Side-chain preferences of a minibinder against a Pseudoalteromonas aminomethyltransferase

A phenylalanine on one of the target's strands, with a threonine beside it and a loop proline nearby, marks this site on the aminomethyltransferase from Pseudoalteromonas. A 79-residue minibinder meets it with four strands and their loops. All structures and binding changes here are computed predictions, not measurements.

Target sequence: MTTQVPQLFGSHQNAYTGANEFAQMNDRTIIDVTGSAALPYLQTLISSDVRHLTVPGMGLRCTAKVNDHEIAFELYYFTELAFRIFVDNDIAPALVAALSEGEESHDIDVITRGDLRILALRGDDAFKTVLAEFSLTPGIILTGEQQRYARQAGNVFLTATHLESHKGYELVAKADELAKWQSRFIGLGFSEQAELLV

Starting binder: MTVIERLTLEYKNELERRGYRVIDVMVLEFPQLKKTLIIFTAFTPEGEGEVITVVIVEEGGILKIKVYKKKVPPEDIPQ

Backbone model:
Amino acid sequence: MTTQVPQLFGSHQNAYTGANEFAQMNDRTIIDVTGSAALPYLQTLISSDVRHLTVPGMGLRCTAKVNDHEIAFELYYFTELAFRIFVDNDIAPALVAALSEGEESHDIDVITRGDLRILALRGDDAFKTVLAEFSLTPGIILTGEQQRYARQAGNVFLTATHLESHKGYELVAKADELAKWQSRFIGLGFSEQAELLV
Amino acid sequence: MTVIERLTLEYKNELERRGYRVIDVMVLEFPQLKKTLIIFTAFTPEGEGEVITVVIVEEGGILKIKVYKKKVPPEDIPQ
């Protein structure tokens, strides 16, 4: 006797309507690469020219060859000495292994940032809220189609991120810092969700 | 005021006194390495389209300073 899978094909995801929402996201691993050889080592793995990242906070969607496969991730530039990577959890171990191979022969450190959490924020008021709460100008966190900008604002690494069907923001910080921001966003009328979906 | 906060203020003020226009300051902590980077991004006093990045690396009580100059296309400059 076989168990029937519930009929999911007739289900339709409701279109996102701009509700002011936040969620703690657990879908990605954060990896920092720091050291005097950070740029040259990353360039050996990444197919696009990383040297085009010239302003702290610039980000790039890129690919690296790992064990005869190309894997994709987001790379943020702070300096030539420090980069931050966001990569899907299921492929993170392969990327960490490839990056960590460089630690033996290059002056770099590869750090899986298990101490950082990701809080996603979206909604019709999200842009204005982020500008006001972080005292930002409008142009700093606007992103182009192929590049993203991020900023360390106090204890928070803030990105304008792609949430599939609607642009959103992500706050990256330690858990106790994000708890303060969750409380703040509730006070500003944002509602908590289990995760932000398309 | 922490040591990092004092260094940030002192170096920002020194850059501005030298005529640089500081447009961003990032403080990045790597507690796993007991390492902190203070990153200043500034326009040079001489030239449009040229950005200086000053990085203070604090590690184990030791400070190192690195300076990078880069040409930046206008479309890549943060507002």

At the start, binder M26, L28 and I39 cover target F78, binder F30 and L33 lie against target I111, and binder D24 and K70 form salt bridges with target R151 and E80. Each variant is made from the best design so far, called the parent.

V27Y, in the binder's first strand, is classed as neutral for predicted affinity. Valine and tyrosine alike only graze target Q152, so the ring seems to find little to cover. Binder M26 gains contact with target R151, but the parent stays.

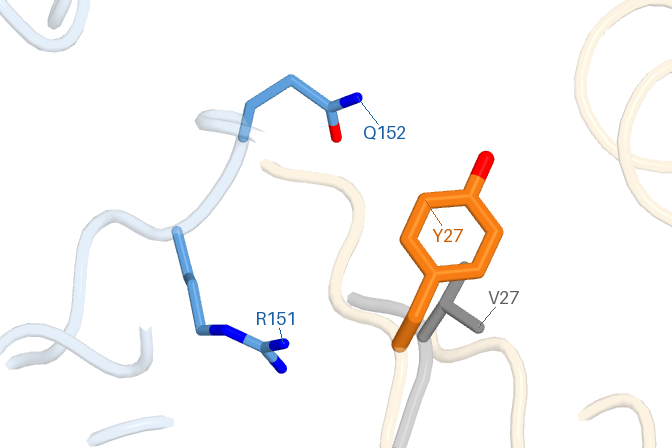
V27Y near target R151 and Q152, with the old side chain gray, the new one orange and target residues blue. These views use one predicted model apiece and draw its polar contacts as dashes; some don't hold up in repeat predictions, and the text doesn't count them.

The binder with P78K, in its tail, should bind about as avidly as the parent. Proline rests on target V55, whereas lysine finds no lasting partner, and binder K70 loses its hydrogen bond to target Y77. Both contacts appear dispensable. P78 stays.

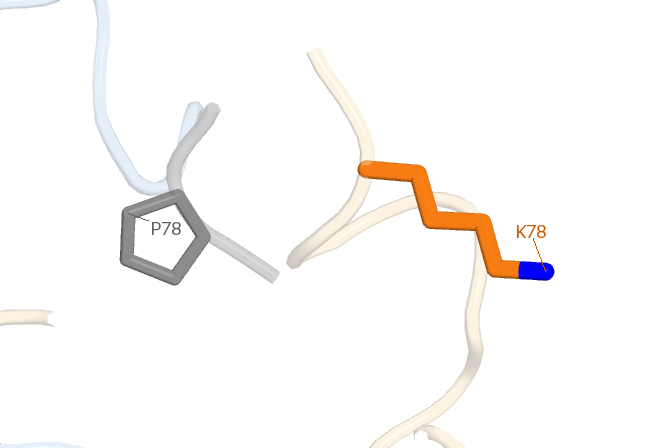
P78K, with the old binder laid onto the new pose and no target residue close enough to draw.

Carrying K66R, in the fourth strand, the binder is essentially unchanged in predicted binding. Arginine settles against target L81, which lysine only brushes, but the closer contact brings no evident benefit and is not kept.

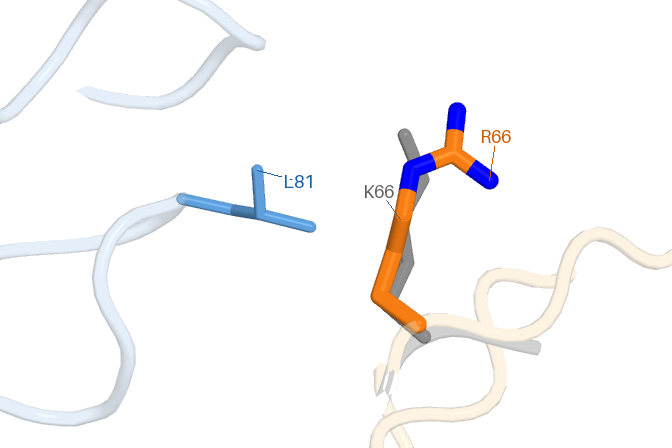
K66R beside target L81.

L28V in the first strand and L33I in the following loop are together predicted to enhance affinity. Binder V28 keeps target F78 but releases Q152, while I33 meets target D109 and I111 as leucine did. Nearby, binder F30 gains target A82, Q32 adds a hydrogen bond to target R113, and M26 trades target F78 for R151. The beta-branched side chains may seat this segment better, though neither can be credited alone. Both are carried forward.

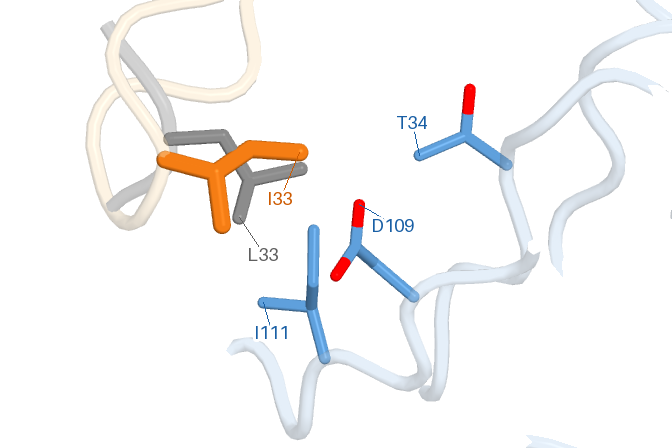
L33I with target T34, D109 and I111.

With K66V, the binder should hold the target about as tightly as the new parent. Valine, like arginine before it, makes fuller contact with target L81, suggesting that this contact matters little whatever the charge. Lysine stays.

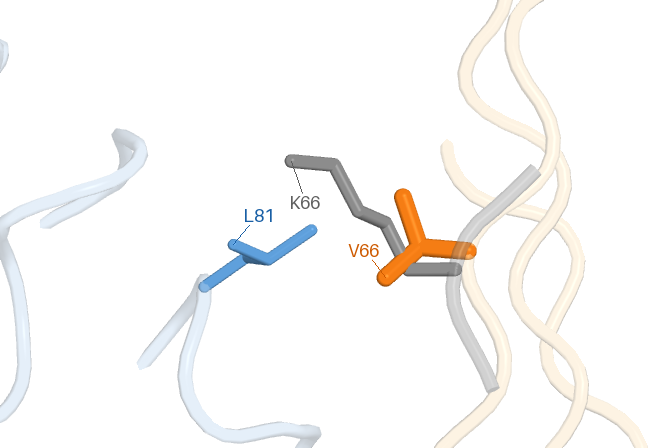
K66V beside target L81.

Q79H, at the binder's C terminus, leaves modelled binding about the same. Both residues hydrogen-bond to target T137 through their backbone, which probably explains the indifference to the side chain. The parent stands.

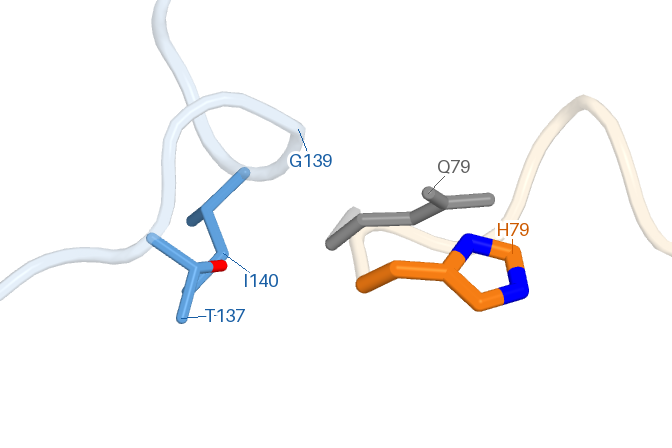
Q79H with target T137, G139 and I140.

E58D in the third strand and D76Y in the tail are jointly classed as enhancing predicted affinity. Binder position 58 has no stable target contact in either form. D76 only skims target V55 and M58, whereas tyrosine lies against target V55 and Y149, surfaces that plausibly suit a ring better than a carboxylate. Binder K71 also gains a backbone hydrogen bond to target T54, while V72 leaves target V55. The individual contributions are unresolved, and both substitutions enter the parent.

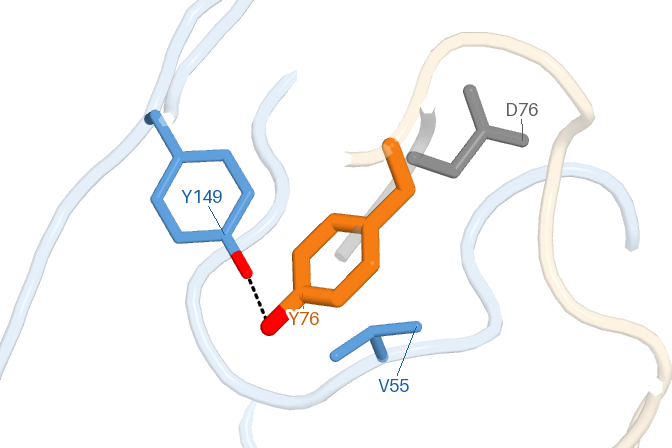
D76Y with target V55 and Y149.

The binder with the loop substitutions Q32N and I33A should bind less avidly than the parent. The shorter asparagine loses glutamine's hydrogen bonds to target R113 and D115, and alanine scarcely reaches target D109 and I111. Binder F30 also loses target I111, and K35 loses target T34. Shortening both side chains seems to loosen the whole region, and the pair is dropped.

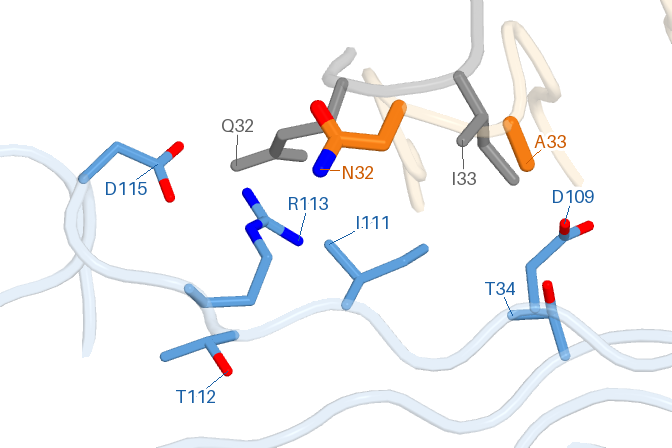
Q32N and I33A with target T34, D109, I111, R113 and D115.

Carrying I56V, in the third strand, the binder is improved in predicted binding. Neither side chain has a steady hold on the target, so the effect is presumably indirect. Binder V51 and T53 now meet target P56 and T79, while binder V55, K66 and Y68 lose target T79, L81 and E80, respectively. Removing a methyl group may let the sheet settle differently. This becomes the parent.

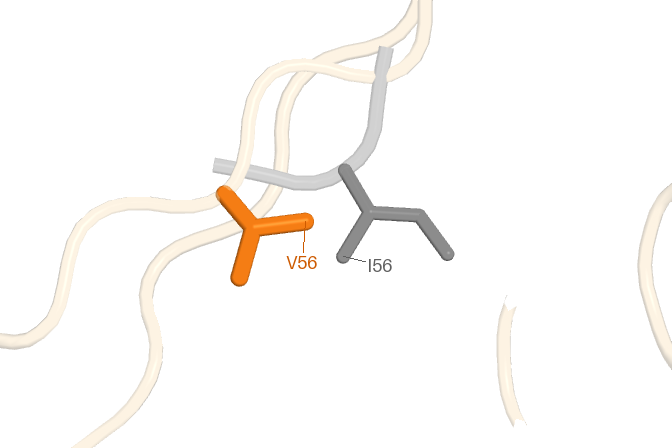
I56V, with the old binder laid onto the new pose and no target residue near enough to show.

V25L in the first strand, combined with V51Y in the third, is predicted to reduce affinity. Binder position 25 remains at the fringe of target Q152. Tyrosine exchanges valine's contact with target P56 for one with target V55 and a hydrogen bond to the target T54 backbone, and binder T53 leaves target T79. This largely undoes the contact changes that came with I56V, which may explain the loss. Neither substitution is kept.

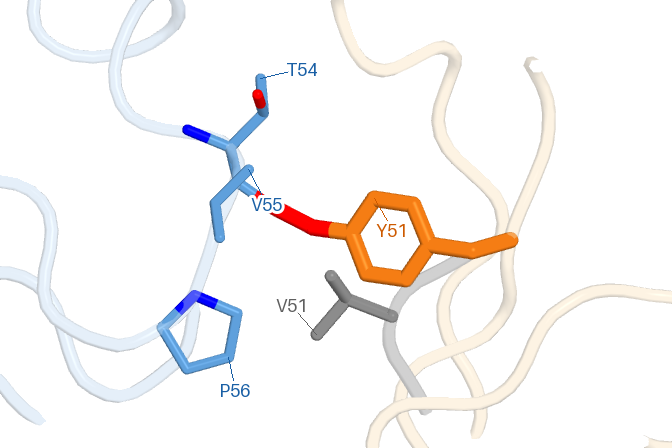
V51Y with target T54, V55 and P56, the old binder laid onto the new pose.

With T53W, in the third strand, the binder should bind far less avidly than the parent. Threonine sits against target T79, but tryptophan finds no stable contact. The pose shifts, parting binder V51 from target P56 and breaking the hydrogen bond from binder K35 to target T34. The indole is probably too large for the space, and T53 stays.

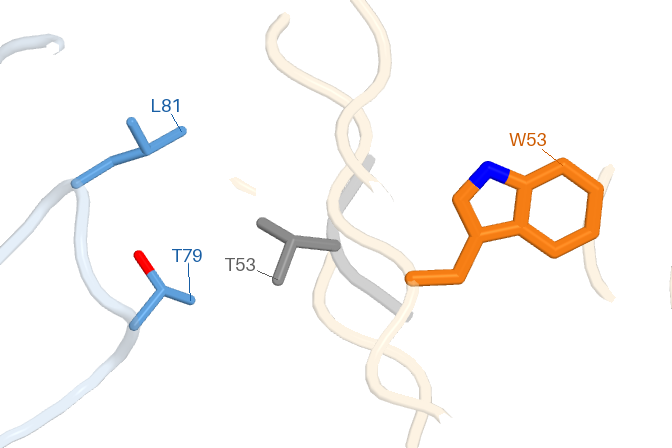
T53W with target T79 and L81.

Q32S leaves the binder about level with the parent in modelled binding. Serine gives up the hydrogen bonds to target R113 and D115 and hardly reaches target I111, so those bonds seem to add little. This points toward I33A as the cause of the earlier paired loss, without proving it. Q32 remains.

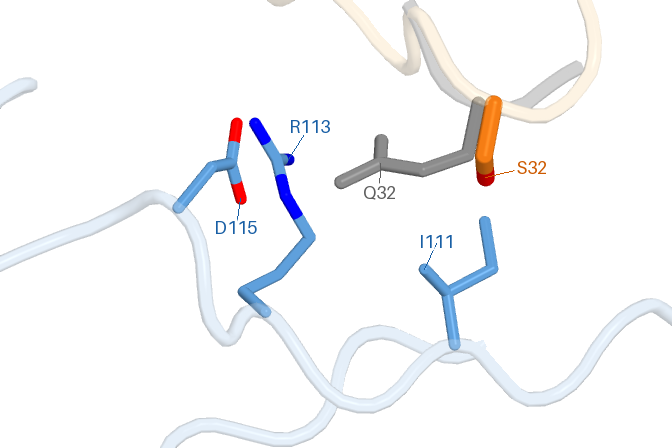
Q32S with target I111, R113 and D115.

I33V is classed as neutral for computed affinity. Valine preserves isoleucine's contacts with target D109 and I111, so a smaller branched side chain appears sufficient in this loop. The parent is retained.

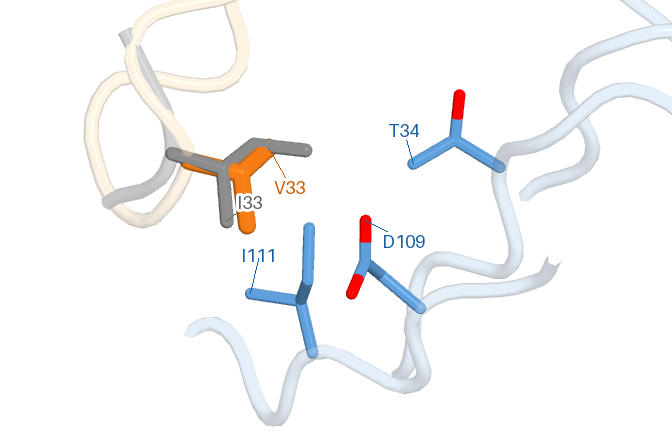
I33V with target T34, D109 and I111.

The binder with M26Q, in the first strand, is expected to bind about as well as the parent. Glutamine still lies along target R151 and Q152, losing methionine's contact with target P56 but hydrogen-bonding to the Q152 backbone. The gain and loss may cancel, and M26 stays.

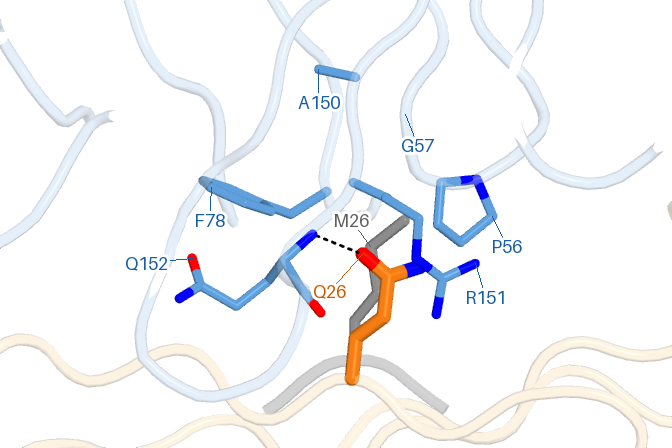
M26Q with target P56, F78, R151 and Q152.

Carrying D24Q in the first strand and I39N in the second, the binder is impaired in predicted binding. Glutamine replaces the salt bridge to target R151 with hydrogen bonds to target Y149 and the P56 backbone. Asparagine keeps target P56 and bonds to the F78 backbone, but loses isoleucine's nonpolar contact with target F78 and T79. The new bonds apparently fail to compensate. Either substitution could be responsible, and both are dropped.

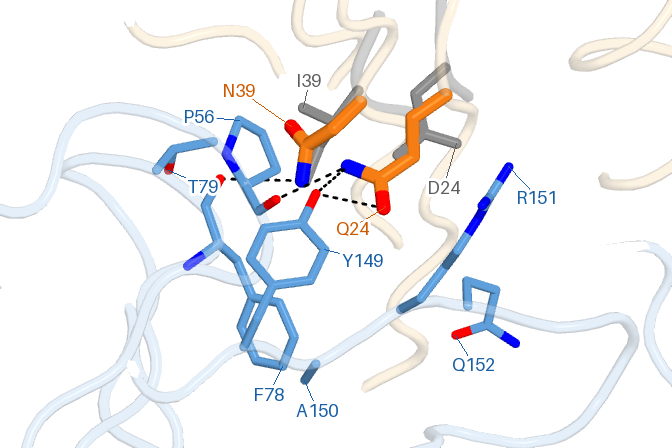
D24Q and I39N with target P56, F78, T79, Y149 and R151.

F30R in the first strand with Y68I in the fourth is predicted to reduce affinity sharply. Phenylalanine spans target D32, T34, A82 and I111, whereas arginine holds only T34. Binder E29 and Q32 lose their hydrogen bonds to the target, and isoleucine lacks tyrosine's contact with target L81. Losing the broad cover of F30 is a plausible cause, though Y68I may contribute. The parent stands.

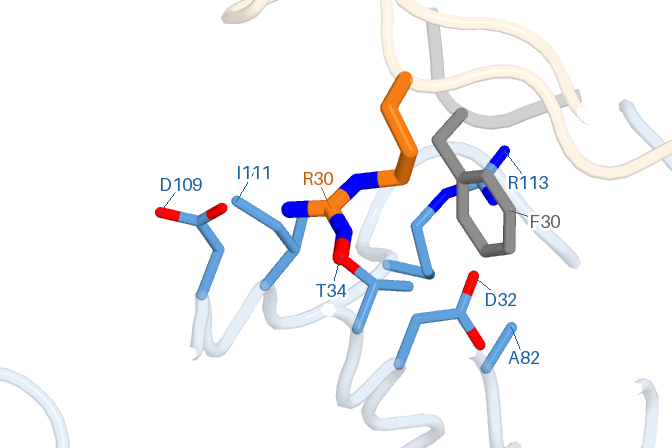
F30R with target D32, T34, A82, I111 and R113.

With I39Y, the binder should bind more weakly than the parent. Tyrosine touches target P56, F78 and T79 just as isoleucine does, and binder T41 gains target P56, so the contacts do not explain the loss. The larger, more polar ring may fit less comfortably. I39 stays.

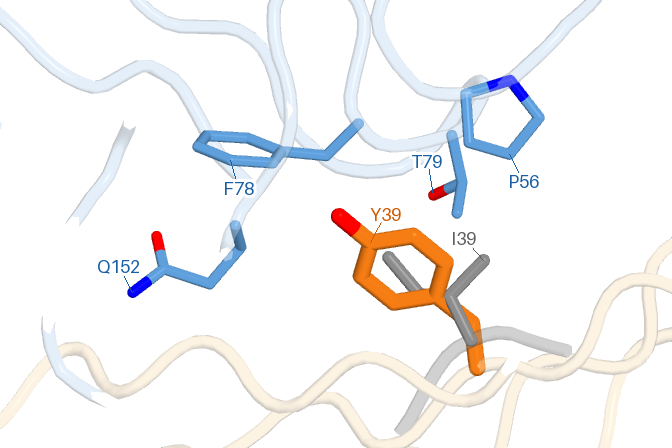
I39Y with target P56, F78, T79 and Q152.

Carrying F30K and the second-strand substitution L37Q, the binder is greatly impaired in predicted binding. Lysine still reaches target D32, T34 and I111 but loses A82, and binder K35 loses its hydrogen bond to target T34. Binder position 37 only skirts the target before and after. A flexible, charged chain may be a poor replacement for the ring, although glutamine could also unsettle the sheet. Neither is adopted.

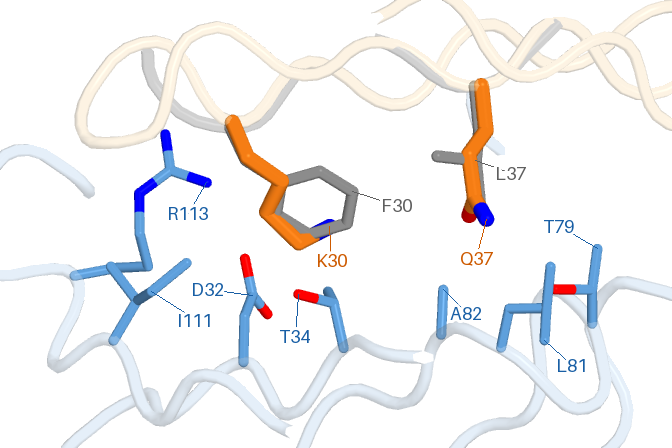
F30K and L37Q with target D32, T34, T79, L81, A82 and I111.

The best design overall carries L28V, L33I, I56V, E58D and D76Y. It is predicted to bind far better than the start, with a confidently modelled interface.

Final binder: MTVIERLTLEYKNELERRGYRVIDVMVVEFPQIKKTLIIFTAFTPEGEGEVITVVVVDEGGILKIKVYKKKVPPEYIPQ

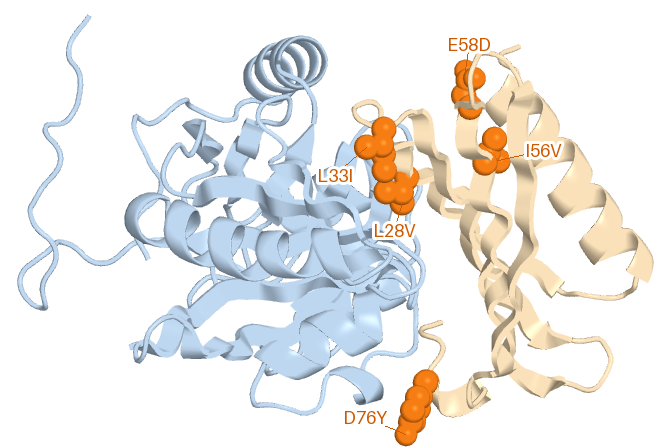
The final complex, with the target pale blue, the binder pale orange and side chains that differ from the start as orange spheres.

The predictions favor compact, largely nonpolar side chains over target P56, F78 and T79, supplied by binder V28, I39, V51 and T53, with the smaller valine at binder position 56 helping indirectly. Around target I111 they favor phenylalanine at binder position 30 and isoleucine or valine at 33, although F30 is only ever replaced alongside another substitution. The best design also keeps salt bridges from binder D24 and K70 to target R151 and E80, hydrogen bonds from binder K35 and the E29 backbone to target T34 and R113, and binder Y68 against target L81. Binder Y76 is favored together with D58, though its contacts are not steady in the final complex.

Binder positions 26, 27, 32, 66, 78 and 79 tolerate the single substitutions tried. The predictions argue against large aromatics at binder positions 39 and 53 and, on the weaker evidence of paired substitutions, against tyrosine at 51, positive charge at 30, alanine at 33, and trading the D24 salt bridge and the nonpolar contacts of I39 for hydrogen bonds.